Hyphomonas Toxin: Successive Edits to a Nanobody Binder

Target, a toxin from Hyphomonas (possibly one domain of it): MNIDFSREAEADIAAINRNGIRLFGVQQAQKYATEMAEAFRFIAEYPLASPVRNELDRPVRVRLFGSHVILYEIREEVALILRIRHGHEDWSAD

Starting nanobody, numbered sequentially along the chain as shown: EVQLVESGGGVVQPGGSLRLSCVASRITFGLFLMAWYRQTPGNQRDWLATILRSGDSIYADSVKGRFTVSRDNAKNTVYLQMNSLRPEDTALYYCRDLLSPYWGQGTLVTVSS

In silico complex, binder last:
Amino acid sequence: MNIDFSREAEADIAAINRNGIRLFGVQQAQKYATEMAEAFRFIAEYPLASPVRNELDRPVRVRLFGSHVILYEIREEVALILRIRHGHEDWSAD
Amino acid sequence: EVQLVESGGGVVQPGGSLRLSCVASRITFGLFLMAWYRQTPGNQRDWLATILRSGDSIYADSVKGRFTVSRDNAKNTVYLQMNSLRPEDTALYYCRDLLSPYWGQGTLVTVSS
């Protein structure tokens, strides 16, 4: 399945990279970015494997990765990555 | 599938500059997570820089301040501007879409006096 990113998801990736550099350095931040890309490839290959969260206003799928949560939905033949939030954040308001 | 073509390599003297290009074709997703690597014979590919579709970027310590990654989304192209080149920068340079398992052919940079 093809994969795409919302503008908000792109901003989330940028913030994760900046925070990772600040807290852990560039080598660790790049390692985390590579692992995150592997999670996106998994979603593209197995888009139905991740559970749907029914408590949200719309049916979005949730995949855990590291300390983050990837929110995505399926539109026809595209897995659209909506947000990437830290695991303790309240992302239900988005 | 994504096809990536690197170009702009050549022979340059120490202290010189080169600009590498990476043109992507057959792109369905855009170039969301693009990276530059380099490789010398017998060694693993070394990561140099990563750039997001937004232009936000990070660099390996070995090239920070000397190399700048940039992109032109209208042309599906990513660039690596290399300044203050050293003989240690002699390598085969690759761009990569991190969402793809494929590597291109690379472009050779030789820094010699």

Every structure and every binding outcome described here was computed, not measured.

1. The first candidate carried L99D, in CDR3 of the starting nanobody, which served as the baseline. Leu99 of the binder packed against Phe5, Ala37 and Phe40 of the target. The edit brought a predicted loss, so the baseline stayed as it was. The model settled on no dependable placement for Asp99. A likely reason is that a charged side chain was a poor substitute for a greasy one among largely nonpolar neighbors.

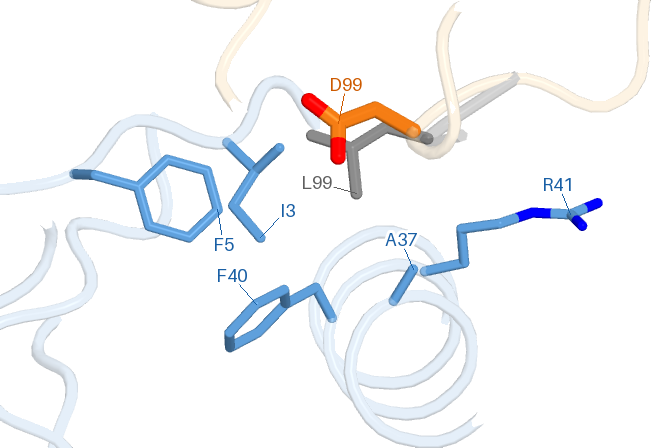
Close-up of L99D laid onto the earlier design's pose, with the old side chain in gray, the new one in orange and target residues, including Phe5, Ala37 and Phe40, in blue. Here and below, any dashes link polar atoms that lie close in one sampled model; some don't hold up in repeat predictions, and the text doesn't count them.

2. The next edit was F32W, in CDR1. Phe32 of the baseline lay against the target's Asp4, Phe5 and Glu10. Trp32 kept the aromatic character but added bulk. The outcome was a predicted loss, and the edit was dropped. No trustworthy position emerged for the new side chain, so its contacts cannot be listed. The larger ring system may simply have been too big for the space Phe32 had filled.

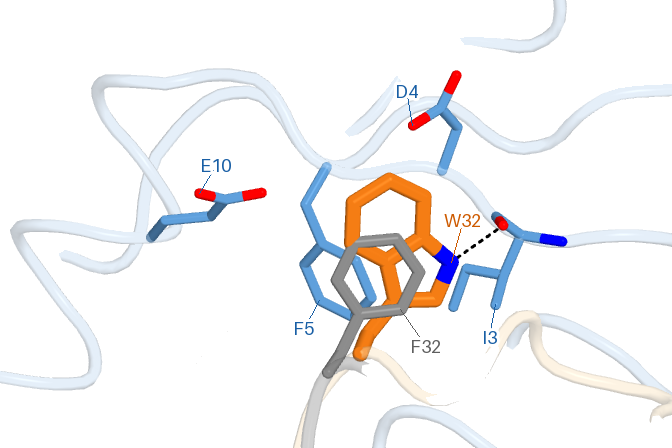
Close-up of F32W beside target residues Ile3, Asp4, Phe5 and Glu10.

3. R53N changed a CDR2 residue. Arg53 of the binder formed a salt bridge with Glu10 of the target, and asparagine is polar but uncharged. The calculation returned a large predicted loss, and the baseline was kept. Asn53 could not be placed with any certainty. The probable cause is the missing positive charge, without which no salt bridge to Glu10 was possible.

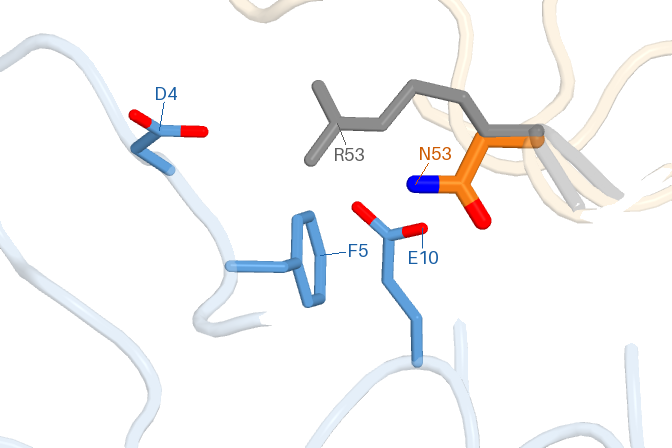
Close-up of R53N laid onto the earlier design's pose, near target residues Asp4, Phe5 and Glu10.

4. The fourth candidate returned to position 32 with F32Y, again replacing the phenylalanine that packed on the target's Asp4, Phe5 and Glu10. There was no predicted change of note, and the baseline was retained. Tyr32 hydrogen-bonded to Asp4 and Glu10 while still packing on Phe5 and Glu10. Elsewhere, the backbone of binder Ser100 gained a hydrogen bond to Arg41, whereas Leu33 lost its packing on Phe40 and Thr50 its hydrogen bond to Gln30. The new polar contacts were perhaps offset by those losses.

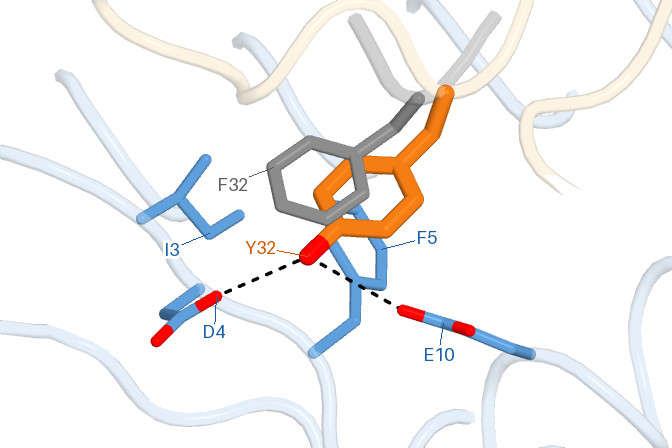
Close-up of F32Y beside target residues Ile3, Asp4, Phe5 and Glu10.

5. F32R put a long, positively charged side chain where Phe32 packed on Asp4, Phe5 and Glu10. Two of those three target residues are acidic, so attraction was conceivable. The prediction was nevertheless a large loss, and the edit was not carried forward. The modelled position of Arg32 was too uncertain to interpret. Losing the nonpolar packing on Phe5 may have cost more than any attraction to the acids could repay.

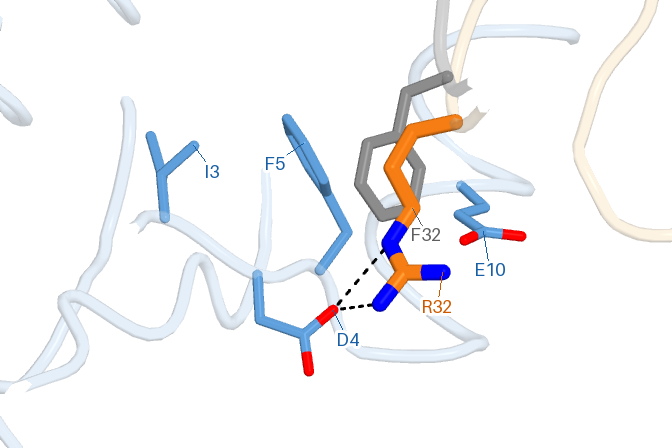
Close-up of F32R beside target residues Ile3, Asp4, Phe5 and Glu10.

6. T50V altered CDR2, where Thr50 of the baseline hydrogen-bonded to Gln30 of the target. Valine is close to threonine in size but has no hydroxyl group. A predicted loss followed, and threonine stayed in the baseline. Val50 had no reliably modelled contacts. Because the two side chains are so alike in size, the lost hydrogen-bonding ability is the natural suspect.

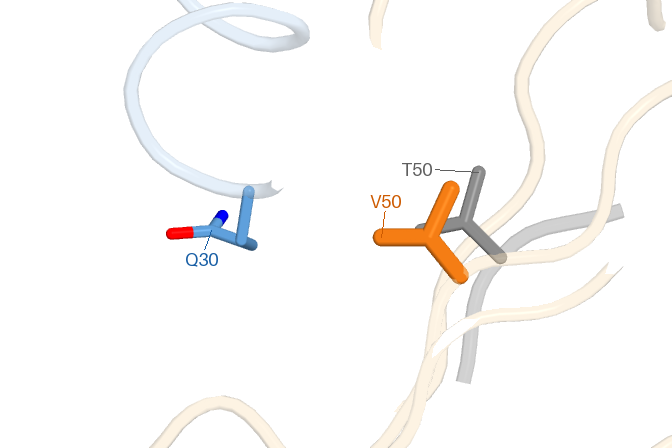
Close-up of T50V beside target residue Gln30.

7. At the same position, T50K replaced the threonine that bonded to Gln30 with a longer, positively charged residue. This candidate suffered a large predicted loss and left the baseline unchanged. The model gave no firm location for Lys50. Lysine can form hydrogen bonds, so polarity alone was evidently not enough; its extra length and charge were probably poorly accommodated.

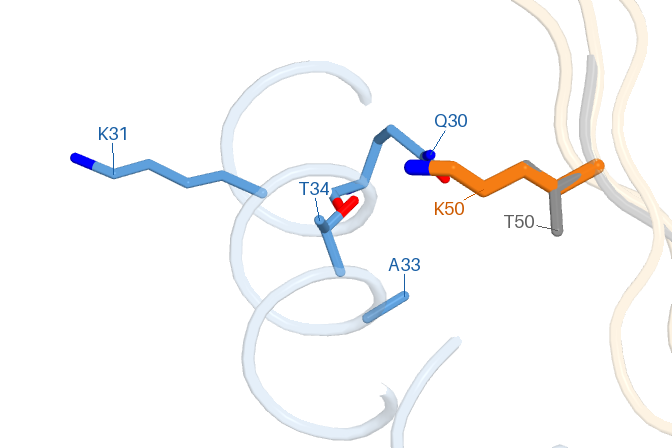
Close-up of T50K laid onto the earlier design's pose, near target residues Gln30, Lys31, Ala33 and Thr34.

8. P101W moved to CDR3. Pro101 of the binder made only marginal contact with Arg41 of the target, and tryptophan offered a much larger aromatic surface. The computed result was a predicted loss, and the baseline kept its proline. Where Trp101 would sit remained unclear. The contacts explain little here, though bulk may have been hard to fit at this position.

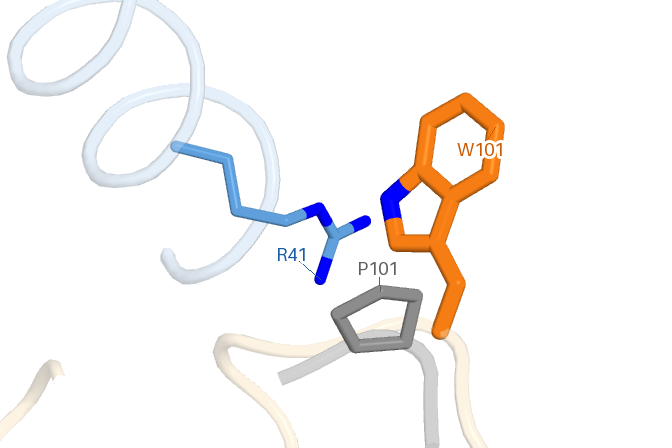
Close-up of P101W beside target residue Arg41.

9. I58K changed another CDR2 residue. Ile58 of the baseline packed on Ile21 and Gln30 of the target, and lysine set a positive charge at the end of a long chain in its place. The edit was rejected after a large predicted loss. Lys58 had no well-defined place in the model. A charge next to the nonpolar Ile21 is a plausible cause.

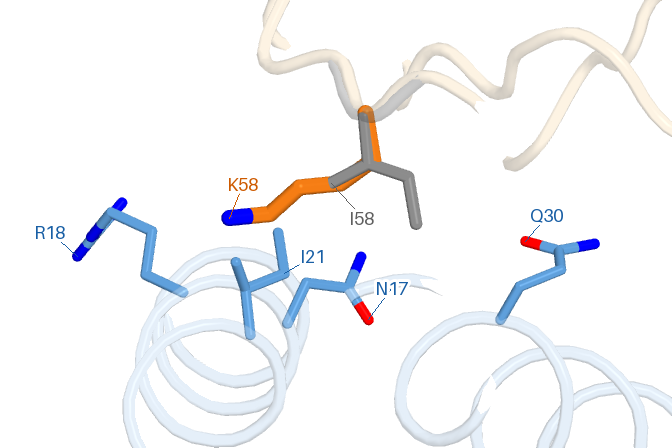
Close-up of I58K laid onto the earlier design's pose, near target residues Asn17, Arg18, Ile21 and Gln30.

10. With P101F, a second aromatic residue was tried in place of the proline that lightly touched Arg41. It gave a large predicted loss, and the baseline again stood. Phe101 could not be located with assurance. Bulk remains a possible reason, but phenylalanine is smaller than tryptophan and fared worse, so size alone does not account for both results.

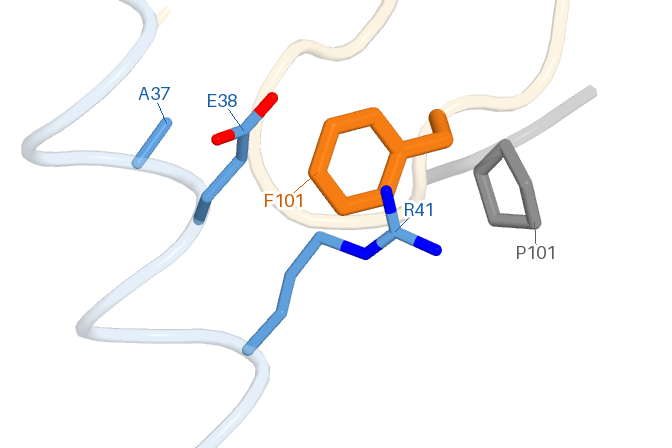
Close-up of P101F laid onto the earlier design's pose, near target residues Ala37, Glu38 and Arg41.

11. F32K tested the other common positively charged residue at position 32, where Phe32 met the target's Asp4, Phe5 and Glu10. A predicted loss resulted, and the edit was set aside. Lys32 was left without a well-supported set of contacts. As with arginine, nearby acids did not compensate, which fits the idea that this position depended on nonpolar packing.

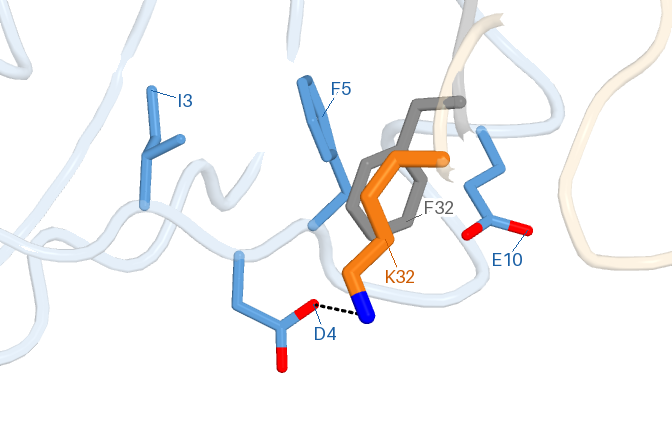
Close-up of F32K beside target residues Ile3, Asp4, Phe5 and Glu10.

12. R53T replaced the CDR2 arginine that formed a salt bridge with Glu10, this time with a small, uncharged residue. The candidate showed a predicted loss, so Arg53 remained in the baseline. The placement of Thr53 was too doubtful to read. Threonine and asparagine differ in shape but both lack a positive charge, and that shared lack is the simplest explanation for both results.

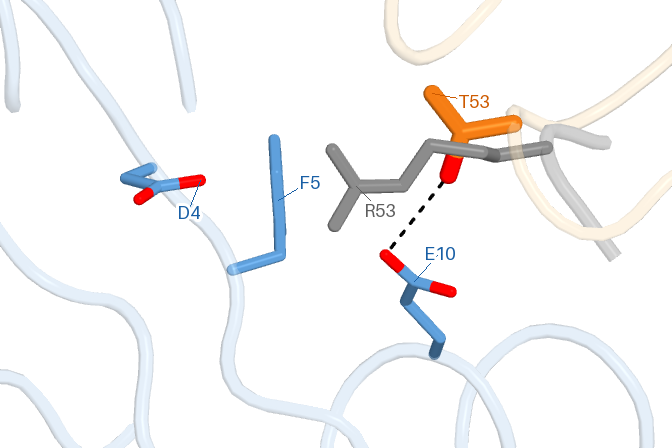
Close-up of R53T beside target residues Asp4, Phe5 and Glu10.

13. G30R edited CDR1 at a glycine that had no lasting contact with the target. The result was a predicted gain, and G30R became part of the new baseline. Arg30 formed a salt bridge with Asp4, and binder Arg53 gained one to the same residue. In exchange, packing was lost from Phe29 on Ile3, Leu33 on Ala37 and Ile58 on Gln30. Pairing positive charge with the acidic Asp4 probably outweighed those losses.

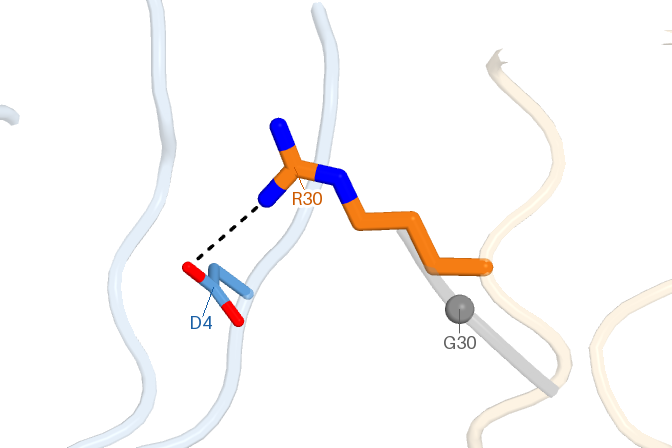
Close-up of G30R beside target residue Asp4.

14. P101G was made on the baseline now carrying Arg30, in which Pro101 packed on Arg41. Glycine removed the side chain altogether. The outcome was a predicted loss, and proline was kept. Gly101 had only slight contact with Arg41, although the backbone of neighboring Leu99 gained a hydrogen bond to that residue. The lost packing, perhaps along with a more flexible loop, may explain the decline.

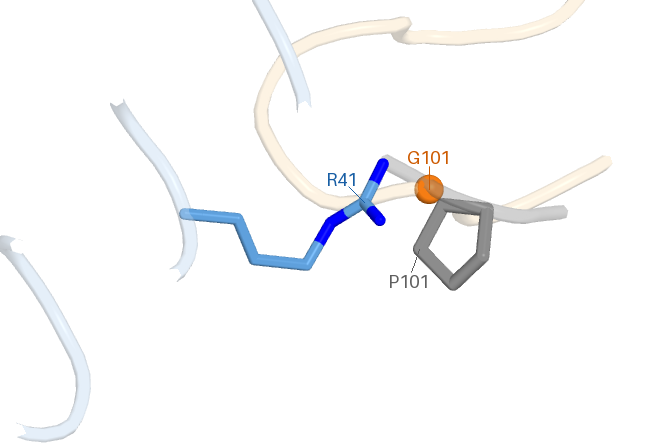
Close-up of P101G beside target residue Arg41.

15. F32G stripped the side chain from position 32, where the phenylalanine of the current baseline packed on Asp4 and Phe5. The calculation gave a large predicted loss, and the edit was discarded. No contacts could be assigned to Gly32 with confidence. With no side chain, glycine could not supply the packing on Phe5, which is the likely reason.

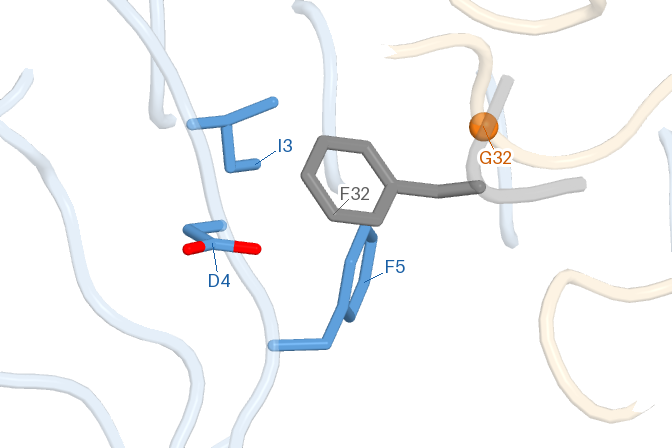
Close-up of F32G beside target residues Ile3, Asp4 and Phe5.

16. L98P changed a CDR3 residue whose backbone, not its side chain, hydrogen-bonded to Arg41 of the target. A large predicted loss was the outcome, and Leu98 was retained. The model offered no secure position for Pro98. Proline restricts the backbone, so it may have disturbed the part of the loop that held this bond.

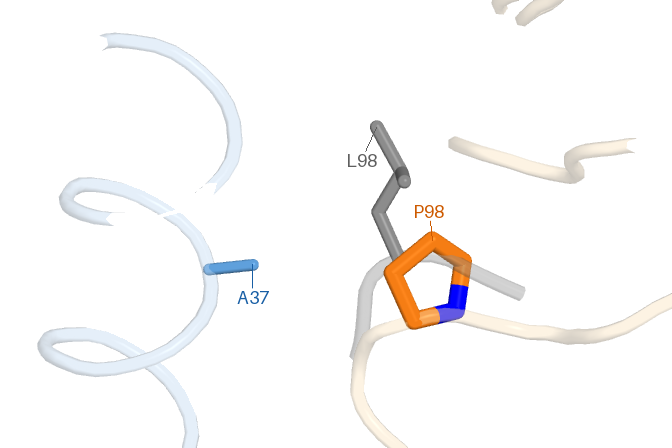
Close-up of L98P beside target residue Ala37.

17. I58M returned to CDR2, where Ile58 of the baseline packed on Ile21. Methionine is also nonpolar, but longer and unbranched. It produced a large predicted gain and joined G30R in the new baseline. Met58 packed on Asn17, Ile21, Val26, Ala29 and Gln30. Leu33 regained its packing on Ala37, while Arg53 lost its salt bridge with Asp4. The broader reach of a flexible, nonpolar side chain is the likely source of the improvement.

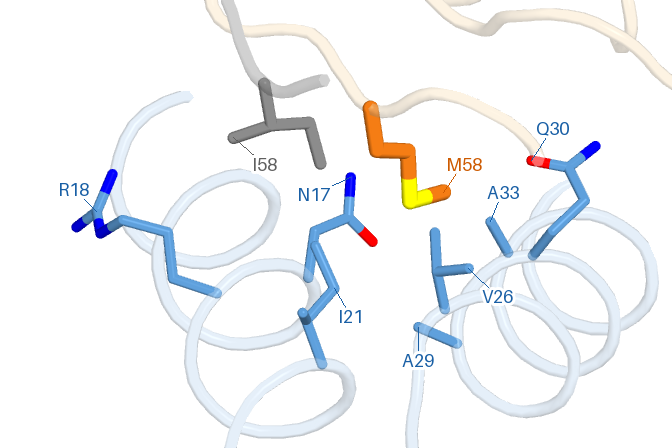
Close-up of I58M beside target residues including Asn17, Ile21, Val26, Ala29 and Gln30.

18. F32I was made on the baseline with Arg30 and Met58, in which Phe32 packed on Asp4, Phe5 and Glu10. Isoleucine is nonpolar but smaller and not aromatic. This brought a predicted gain, and the edit was carried forward. Ile32 packed on Phe5, Glu10 and Ile13. Phe29 gained packing on Ile3 and Ala44, and Arg30 on Phe5; Leu33 lost Phe40, Asp56 lost Ala14 and Leu99 lost Phe5. A compact nonpolar side chain perhaps suited this site better than a ring.

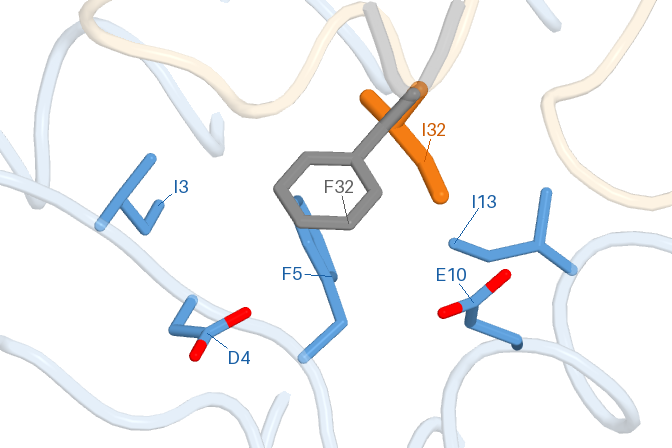
Close-up of F32I beside target residues Ile3, Asp4, Phe5, Glu10 and Ile13.

The best design overall was therefore the last candidate, carrying G30R + I58M + F32I, with a large predicted gain over the starting nanobody: EVQLVESGGGVVQPGGSLRLSCVASRITFRLILMAWYRQTPGNQRDWLATILRSGDSMYADSVKGRFTVSRDNAKNTVYLQMNSLRPEDTALYYCRDLLSPYWGQGTLVTVSS

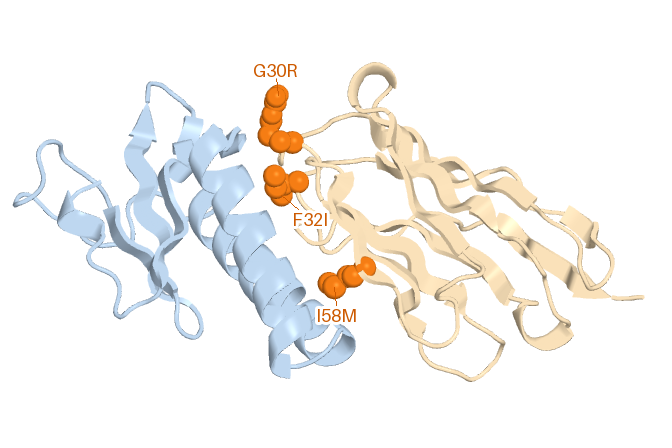
The whole final complex, with the target in pale blue, the binder in pale orange and the side chains that differ from the start as orange spheres.

What this target wants from a binder

The predictions favor a nonpolar CDR2 side chain at position 58, long enough to span Ile21 and its neighbors; methionine did this well, while lysine fared badly. Position 32 favors a nonpolar residue of moderate size. Isoleucine did best, though only on the later baseline, and tyrosine matched phenylalanine. Tryptophan, lysine, arginine and glycine should be avoided there.

Positive charge is favored where it can meet the target's acids: Arg30 with Asp4, and Arg53 with Glu10. Neither uncharged replacement at position 53 held up. Charge did not help at position 32, however, despite the acids nearby.

Threonine is the favored choice at position 50, facing Gln30. Its hydrogen bond may matter, but the evidence is mixed, because F32Y lost that bond with no predicted change overall.

In CDR3, the predictions favor keeping Leu99 nonpolar against Ala37 and Phe40, and avoiding aspartate there. They also favor leaving Leu98 and Pro101 alone: proline at 98 fared badly, as did tryptophan, phenylalanine and glycine at 101, for reasons the contacts only partly explain.